# Side-chain swaps in a nanobody against a DNA-binding protein

A lone tryptophan sat on one helix of the target, a DNA-binding protein, at a site formed by several helices and the loops near both ends of the chain.

Target sequence: MATQKALTPDQVKQRFRQRGITITQWAAEHGYKRNAVYRVLNGFDKANYGQAHDIAVALGLKACDPVAA

Starting nanobody: EVQLVESGGRLVRTGGSLRLSCAASGRTSSPAFMGWFRQAPGKEREVVAAINLLTGITWHADFVKGRFTISRDNAKNTVYLQMNSLKPEDTAVYYCAAGRPSGSGIYFYYWGQGTQVTVSS

Backbone model:
Amino acid sequence: MATQKALTPDQVKQRFRQRGITITQWAAEHGYKRNAVYRVLNGFDKANYGQAHDIAVALGLKACDPVAA
Amino acid sequence: EVQLVESGGRLVRTGGSLRLSCAASGRTSSPAFMGWFRQAPGKEREVVAAINLLTGITWHADFVKGRFTISRDNAKNTVYLQMNSLKPEDTAVYYCAAGRPSGSGIYFYYWGQGTQVTVSS
């Protein structure tokens, strides 16, 4: 069965280029501060908890199970 | 706010194929994920498939076993569910949903009105 796989930071940056959007624009559109997204994407935040973890999942850096409740 | 409009549900024969579409509109807040859910009469709603809108990475429930494929079209801001090898058990109302990560999963907070898929013997 297909499962979501984690991407590397470089792969995520490639997706931003493919979509033609910036980290700043993406952060604003998703309600995150730019610096919070920057820290997660570049490995300055391990993203094990809270909003940082949610950011990592949204970026594709961490896998998640999309099962609702 | 995001608005979701599903289309494509109809009556099909067992073994047939069908493609559902979900058009997303609204620009104030983009969802991180979109997905397809289904609910048959008297049963709980269940997730069928999901896609990460940034990365294009997909997830499919085990019960579809490669028969269904979620995809997206960035140019049209649309997601699809390709449904092959349909069985009567797939008869349900199919809902498009949009969500974001929350804790260990995805919280889906925008929902379409649903589109009926009926699979006859």
């Amino acid at each position: 069965m297909a499962t979501q796989k984690a991407l590397t930071p470089d792969q995520v940056k490639q997706r931003f280029r493919q979509r033609g959007i910036t980290i700043t624009q993406w952060a604003a559109e998703h309600g995150y501060k730019r610096n919070a997204v920057y820290r997660v994407l570049n490995g300055f935040d391990k993203a094990n908890y809270g909003q940082a973890h949610d950011i990592a999942v949204a970026l594709g850096l961490k896998a998640c199970d999309p099962v609702a409740a | 706010e995001v608005q979701l409009v599903e289309s494509g549900g109809r009556l099909v024969r067992t073994g047939g194929s069908l493609r559902l579409s979900c058009a997303a509109s609204g620009r104030t807040s983009s969802p991180a994920f979109m997905g397809w859910f289904r609910q048959a009469p008297g049963k709980e709603r269940e997730v069928v498939a999901a896609i990460n809108l940034l990365t294009g990475i997909t997830w499919h429930a085990d019960f579809v076993k490669g028969r269904f494929t979620i995809s997206r079209d960035n140019a049209k801001n649309t997601v699809y569910l390709q449904m092959n090898s349909l069985k009567p058990e797939d008869t349900a109302v199919y809902y498009c949903a949009a969500g974001r990560p929350s804790g260990s999963g995805i919280y889906f907070y925008y929902w379409g009105q649903g589109t009926q898929v009926t699979v006859s013997s």

Every structure and every effect on binding described here came from computation, not experiment. Residues were numbered sequentially along each chain, without an antibody numbering scheme. All swaps were in the binder, and each mutant was made from the parent sequence, meaning the best design up to that point.

## 1. F33T + I57Y

F33 in CDR1 rested on target V57 and C64, and I57 in CDR2 on target Q4 and L7. The variant was predicted to bind less avidly than the parent sequence and was dropped. T33 made no lasting contact, and Y57 kept only Q4. Lost nonpolar packing at either position could have been responsible.

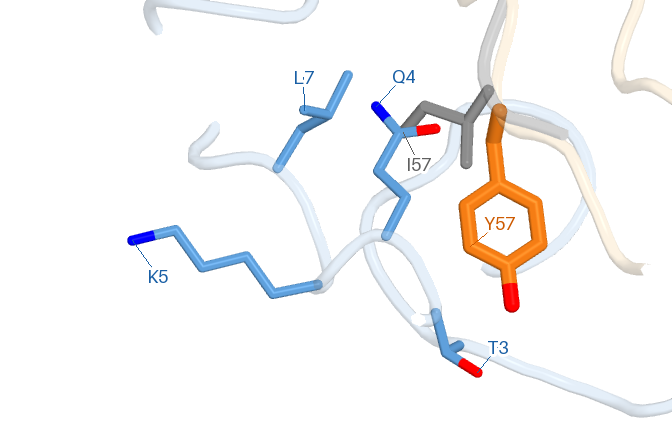
I57Y near target Q4 and L7, with the old side chain in gray, the new one in orange and target residues in blue. Only one of the repeated predictions is pictured each time, with dashes for its possible hydrogen bonds; some don't hold up in repeat predictions, and the text doesn't count them.

## 2. S29R + L54I

S29 in CDR1 grazed target E29, while L54 in CDR2 nestled among target R15, F16, W26 and L59. As a variant of the parent sequence, this was a far weaker predicted binder. It could not be placed reliably on the target. Isoleucine's branching near the backbone may have fitted the pocket poorly, although the arginine could not be excluded.

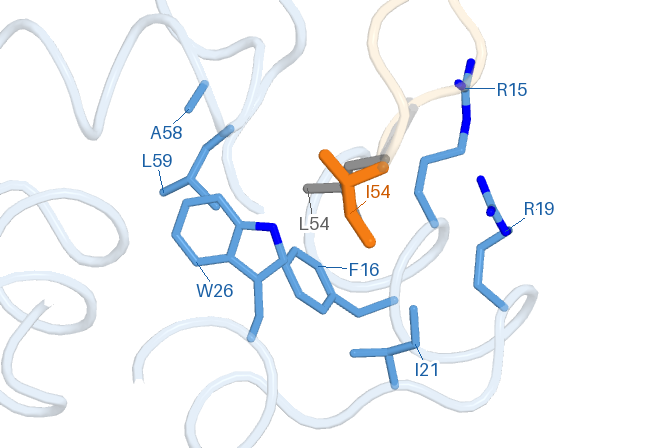
L54I with target R15, F16, W26 and L59.

## 3. S30R + G105N

S30 in CDR1 hydrogen-bonded through its backbone to target E29 and H30, and G105 in CDR3 skimmed target D65. Once both swaps were made, the modelled interaction was about as strong as before, and the parent sequence stayed. R30 formed a salt bridge with E29 but lost the H30 bond, while N105 lay against target V67. Binder R100 also lost its bond to target Y32, so gains and losses may have cancelled.

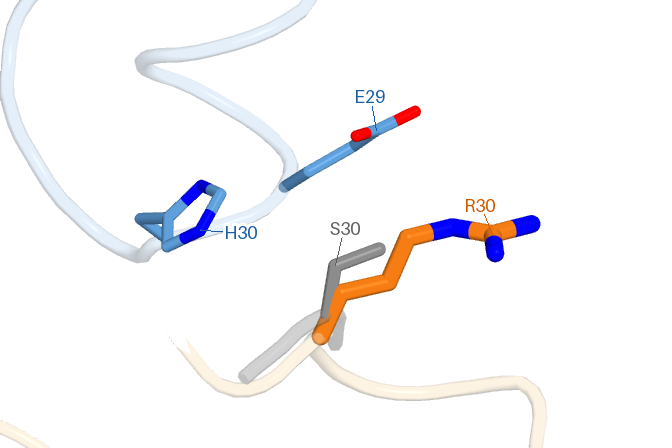
S30R beside target E29 and H30.

## 4. L54Q + W59V

In CDR2, L54 occupied the pocket at target W26, and W59 lay against target P66. Owing to these swaps, the complex was expected to weaken greatly. No dependable binding arrangement emerged. A polar amide probably suited the largely nonpolar pocket poorly, and valine offered much less surface than tryptophan for covering a proline.

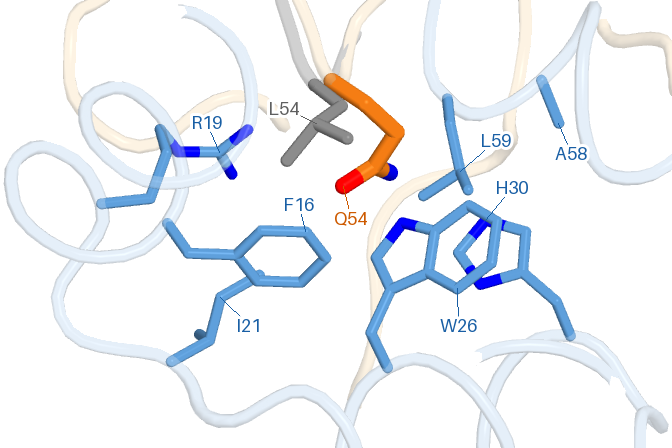
L54Q, with the mutant laid onto the parent's pose, among target F16, W26 and L59.

## 5. L54G + F108Y

L54 filled the same pocket, whereas F108 in CDR3 only brushed target P66 and A68. The pair was evaluated for its effect on binding, and the prediction was strongly unfavorable. The pose was too uncertain to read contacts from. Removing the leucine side chain seemed a likelier cause than adding a peripheral hydroxyl, but neither swap was tested alone.

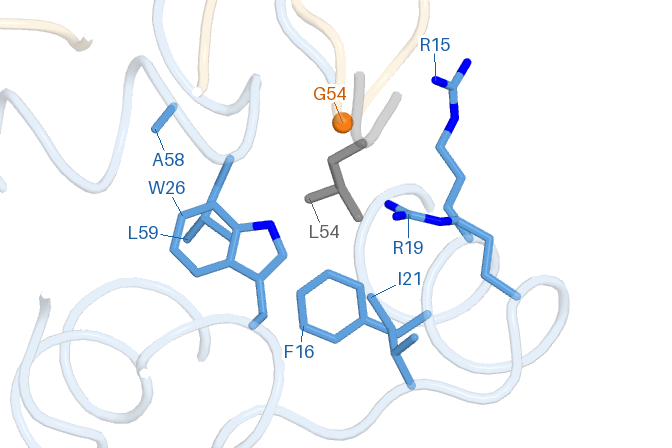
L54G with target F16, I21, W26 and L59.

## 6. F33I + F108L

F33 covered target V57 and C64, and F108 lay just within reach of target P66 and A68. This variant was expected to bind about as well as the parent sequence and was not adopted. I33 shifted to P66, L108 met target A69, and nearby CDR1 residues gained packing on target H30 and A58. These contacts may have compensated for those lost.

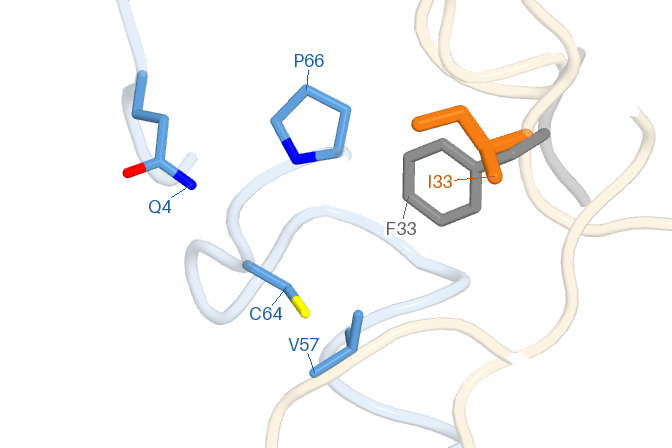
F33I among target V57, C64 and P66.

## 7. T58H + P101K

T58 in CDR2 made glancing contact with target T3 and Q4, while P101 in CDR3 sat on the target helix bearing D54, V57 and A58. Relative to the parent sequence, the mutant was computed to be a much weaker binder. No trustworthy pose was found. A long, charged lysine may have replaced neither proline's compact fit nor its restraint on the loop, though H58 might also have contributed.

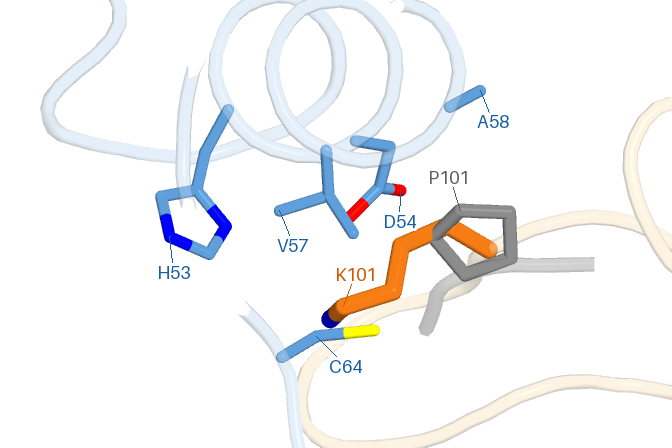
P101K with target D54, V57 and A58.

## 8. P31H + G56E

P31 in CDR1 lightly touched target H30, and G56 in CDR2 had no consistent partner. Once these swaps were made, the predicted interaction was greatly strengthened, and the mutant became the parent sequence.

H31 still only grazed target H30, and E56 held no stable contact, so their own contacts did not explain the gain. Elsewhere, binder S29, A32 and V47 gained packing on target E29, A58 and P66, respectively, while contacts with target C64 and Q4 slipped. A change in loop shape was one possible cause.

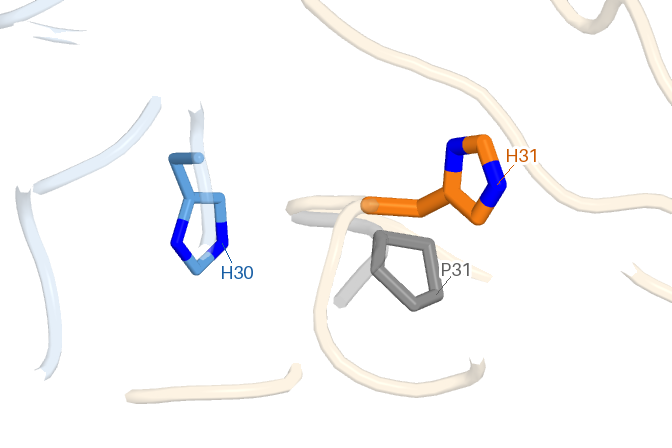
P31H beside target H30.

## 9. G103R + F108L

In the new parent's CDR3, the G103 backbone hydrogen-bonded to target D54, and F108 leaned on target P66. Owing to the two swaps, the modelled complex weakened sharply. Both contacts disappeared, leaving R103 barely reaching target Y49 and G50, and L108 target A69. Since F108L had been tolerated in mutant 6, suspicion fell on a bulky residue displacing glycine, although the background differed.

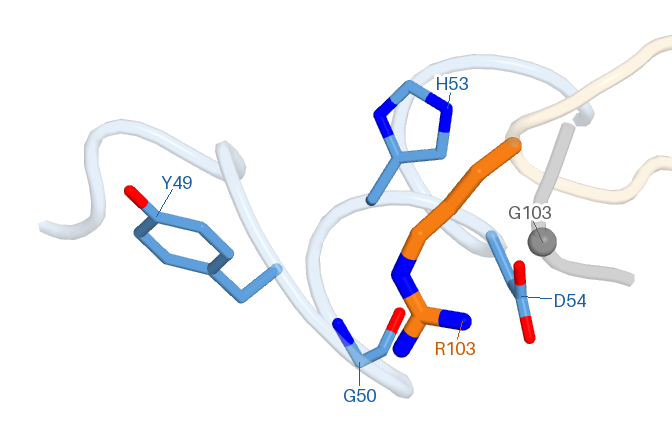
G103R near target Y49, G50 and D54.

## 10. H31V + P101I

H31 skimmed target H30, and P101 pressed against target D54, V57 and A58. The computed verdict on binding was strongly unfavorable. V31 remained marginal, and I101 traded A58 for target C64. Binder I106 lost its packing on target V57 and its backbone bond to target D65, suggesting that proline had helped position the rest of CDR3.

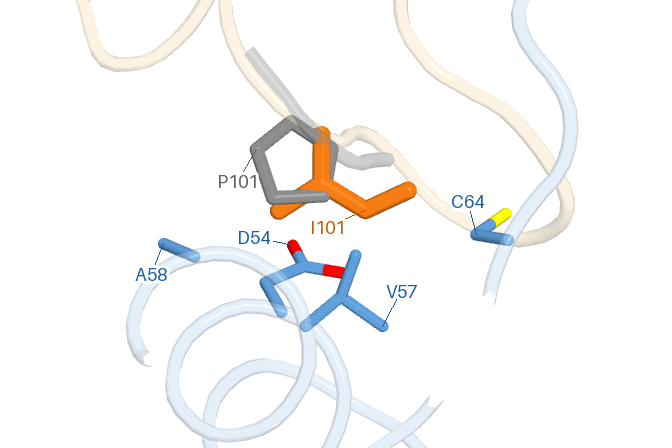
P101I among target D54, V57, A58 and C64.

## 11. F33R + I57V

Binder F33 touched target V57, and binder I57 touched target L7. The variant was predicted to bind far less avidly than the parent sequence. Its placement on the target was unresolved. A charge on this nonpolar patch was plausibly costly, and the shorter valine may have reached L7 less well.

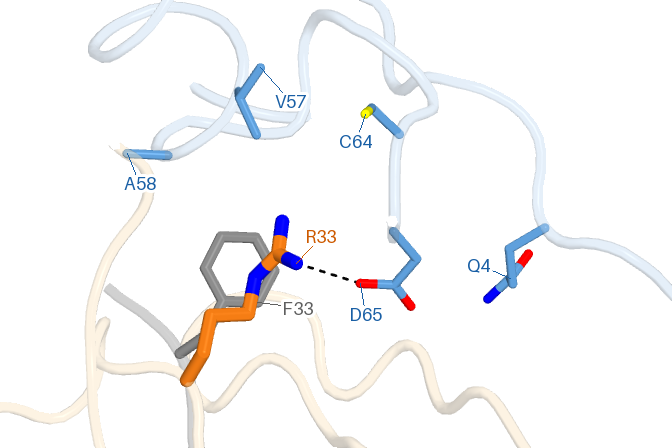
F33R with target V57, A58 and C64.

## 12. T55V + I57R

Both CDR2 residues rested on target L7, and the T55 backbone bonded to target R15. As a variant of the parent sequence, this was a weaker predicted binder. V55 packed against L7 and R15 without the hydrogen bond. R57 left L7 for target Q4, K5 and A63 and bonded to the backbone of target G60. These new contacts apparently failed to repay the losses, which included binder I106 packing on target V57.

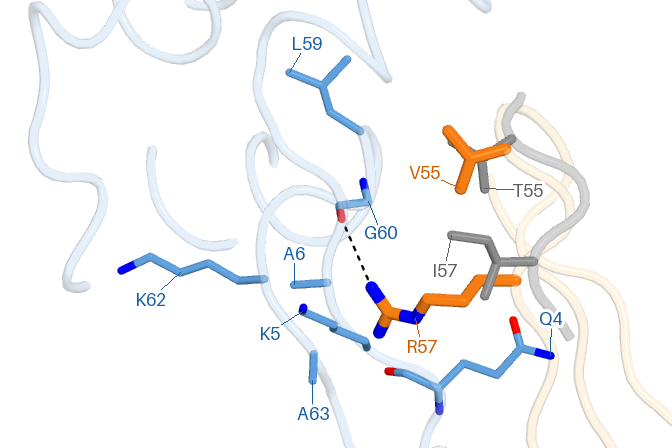
T55V + I57R near target Q4, K5, G60 and A63.

## 13. I106E + F108E

I106 in CDR3 lay across target V57, C64 and D65 and paired its backbone with those of target D65 and V67, while F108 covered target P66. Once the glutamates were introduced, the computed interaction was severely undermined. Neither held on to the target. Burying carboxylates against a mostly nonpolar stretch, next to acidic D65, was probably too costly.

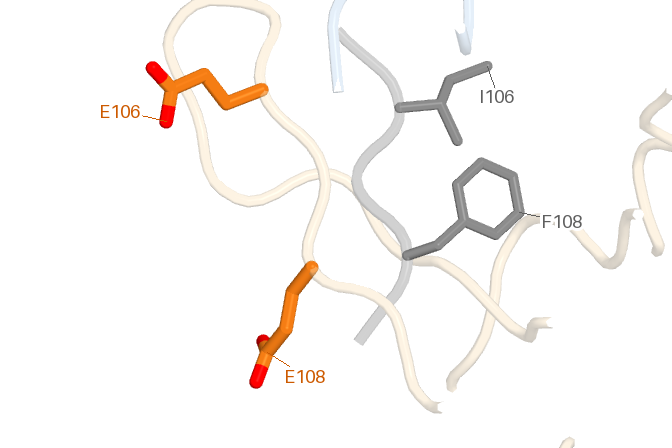
I106E + F108E, with the old binder laid onto the new pose and no target residue close enough to draw.

## 14. F33I + S102Q

F33 sat on target V57, and S102 in CDR3 brushed target D54. Owing to this pair, the complex was predicted to weaken substantially. Q102 stayed marginal, I33 found no regular partner, and binder F37 and I106 came away from target A68 and V57. Unlike in mutant 6, isoleucine gained no substitute contact, which may explain the difference, though Q102 could have shared the blame.

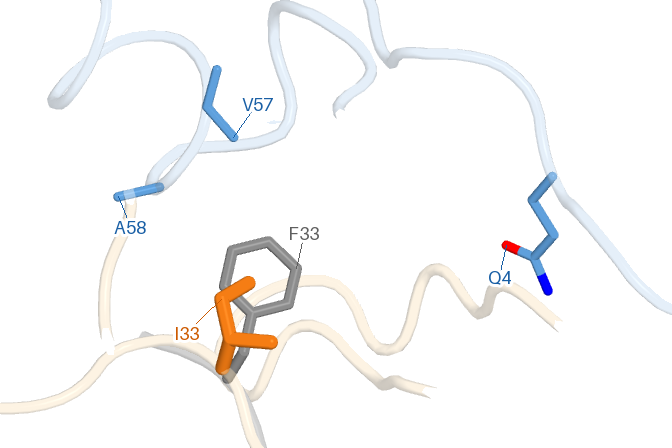
F33I near target Q4, V57 and A58.

## 15. N52F + L54W

N52 in CDR2 hydrogen-bonded to the backbone of target A58. L54 contacted target F16, W26 and L59, with a backbone bond to target R19. The effect on binding was computed, and the call was strongly unfavorable. W54 kept those contacts and added packing on target R15 and R19, but F52 lost the A58 bond and turned to target Q4. The missing bond, or crowding by two large rings, may have outweighed the extra packing.

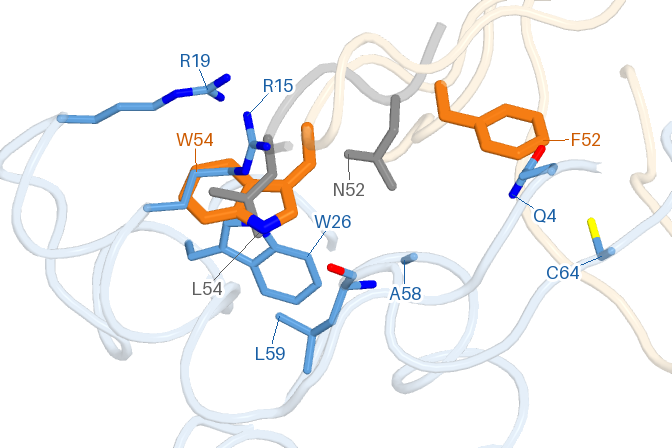
N52F + L54W among target Q4, R19, W26 and A58.

## 16. N52F + I106L

N52 held the backbone of target A58, while I106 linked target V57 to the target's C-terminal loop. This variant was expected to bind much less avidly than the parent sequence. F52 exchanged its hydrogen bond for packing on target V57. L106 touched target C64, D65 and P66 but lost the backbone pairing. Nonpolar contact seemed a poor substitute for these directional bonds.

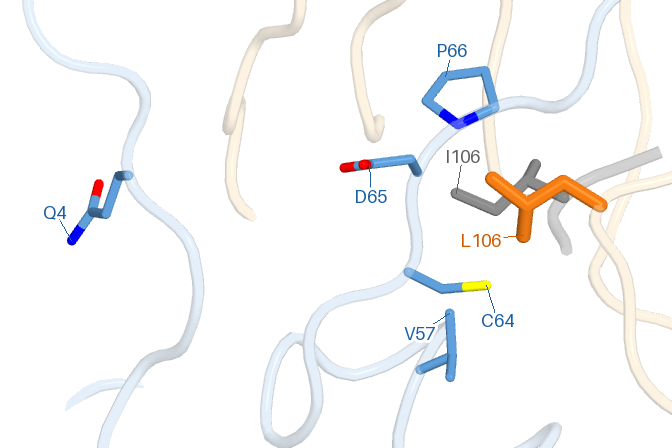
I106L with target V57, C64, D65 and P66.

## 17. I57T + I106E

I57 leaned on target L7, and I106 packed on target V57, C64 and D65 while pairing with that loop's backbone. With both swaps made, the modelled interaction was badly undermined. T57 kept L7 and added a hydrogen bond to target Q4, whereas E106 merely grazed target A69. As in mutant 13, glutamate had lost isoleucine's hold, making it the likelier cause.

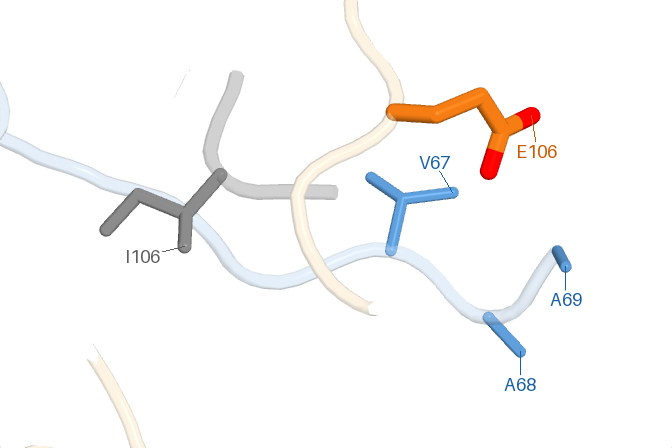
I106E, with the old binder laid onto the new pose, near target V67, A68 and A69.

## 18. I57L + S102K

I57 rested on target L7, and S102 lightly touched target D54. As a variant of the parent sequence, this was a stronger predicted binder, and it was kept. L57 spread across target Q4, A6 and L7, and binder W59 gained a hydrogen bond to target D65. K102 still only brushed D54, with no salt bridge. Broader leucine packing or longer-range attraction between lysine and aspartate could have helped, but their shares were not separated.

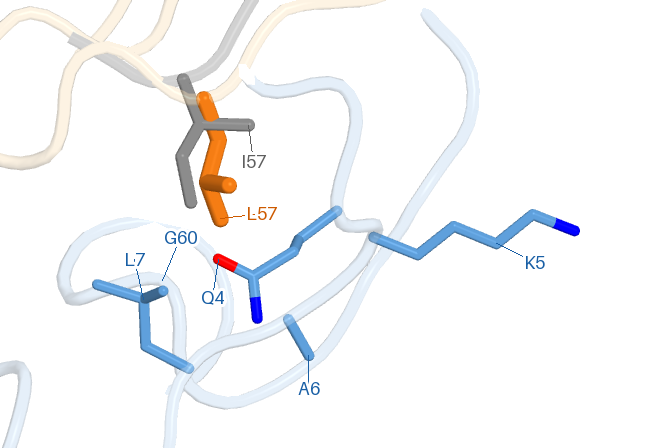
I57L against target Q4, A6 and L7.

## The resulting design

Mutant 18 was the best overall. It carried P31H + G56E + I57L + S102K and was predicted to bind far better than the starting nanobody.

Final sequence: EVQLVESGGRLVRTGGSLRLSCAASGRTSSHAFMGWFRQAPGKEREVVAAINLLTELTWHADFVKGRFTISRDNAKNTVYLQMNSLKPEDTAVYYCAAGRPKGSGIYFYYWGQGTQVTVSS

Its interface was modelled with confidence. Binder E56 here formed a salt bridge with target R19, a contact not seen when that swap first appeared. The acid may also have eased repulsion between R19 and nearby binder R72.

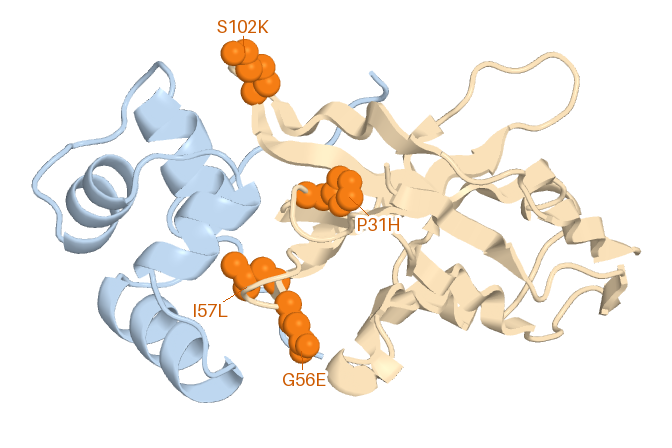
The final complex, with the target in pale blue, the binder in pale orange and the side chains changed from the start as orange spheres.

## What this target wants from a binder

In CDR2, the predictions favored leucine at 54 for the pocket of target F16, W26 and L59, asparagine at 52 for the backbone of target A58, and leucine at 57 for the target's N-terminal loop. Binder T55 and W59 added packing and hydrogen bonds, while F33 in CDR1 covered target V57.

In CDR3, they favored proline at 101 and glycine at 103 against the helix bearing target D54, and isoleucine at 106 for nonpolar packing and backbone pairing with the C-terminal loop. The predicted gains came from pairs of swaps around this core: H31 with E56, and L57 with K102.

Swaps to avoid, by the same predictions, were charged residues at binder positions 33, 101, 103, 106 or 108, phenylalanine at 52, and any of the tested replacements for L54. Because every mutant carried two swaps, these single-position preferences remained inferences, best supported where a pattern recurred with different partners, as at 54 and 106.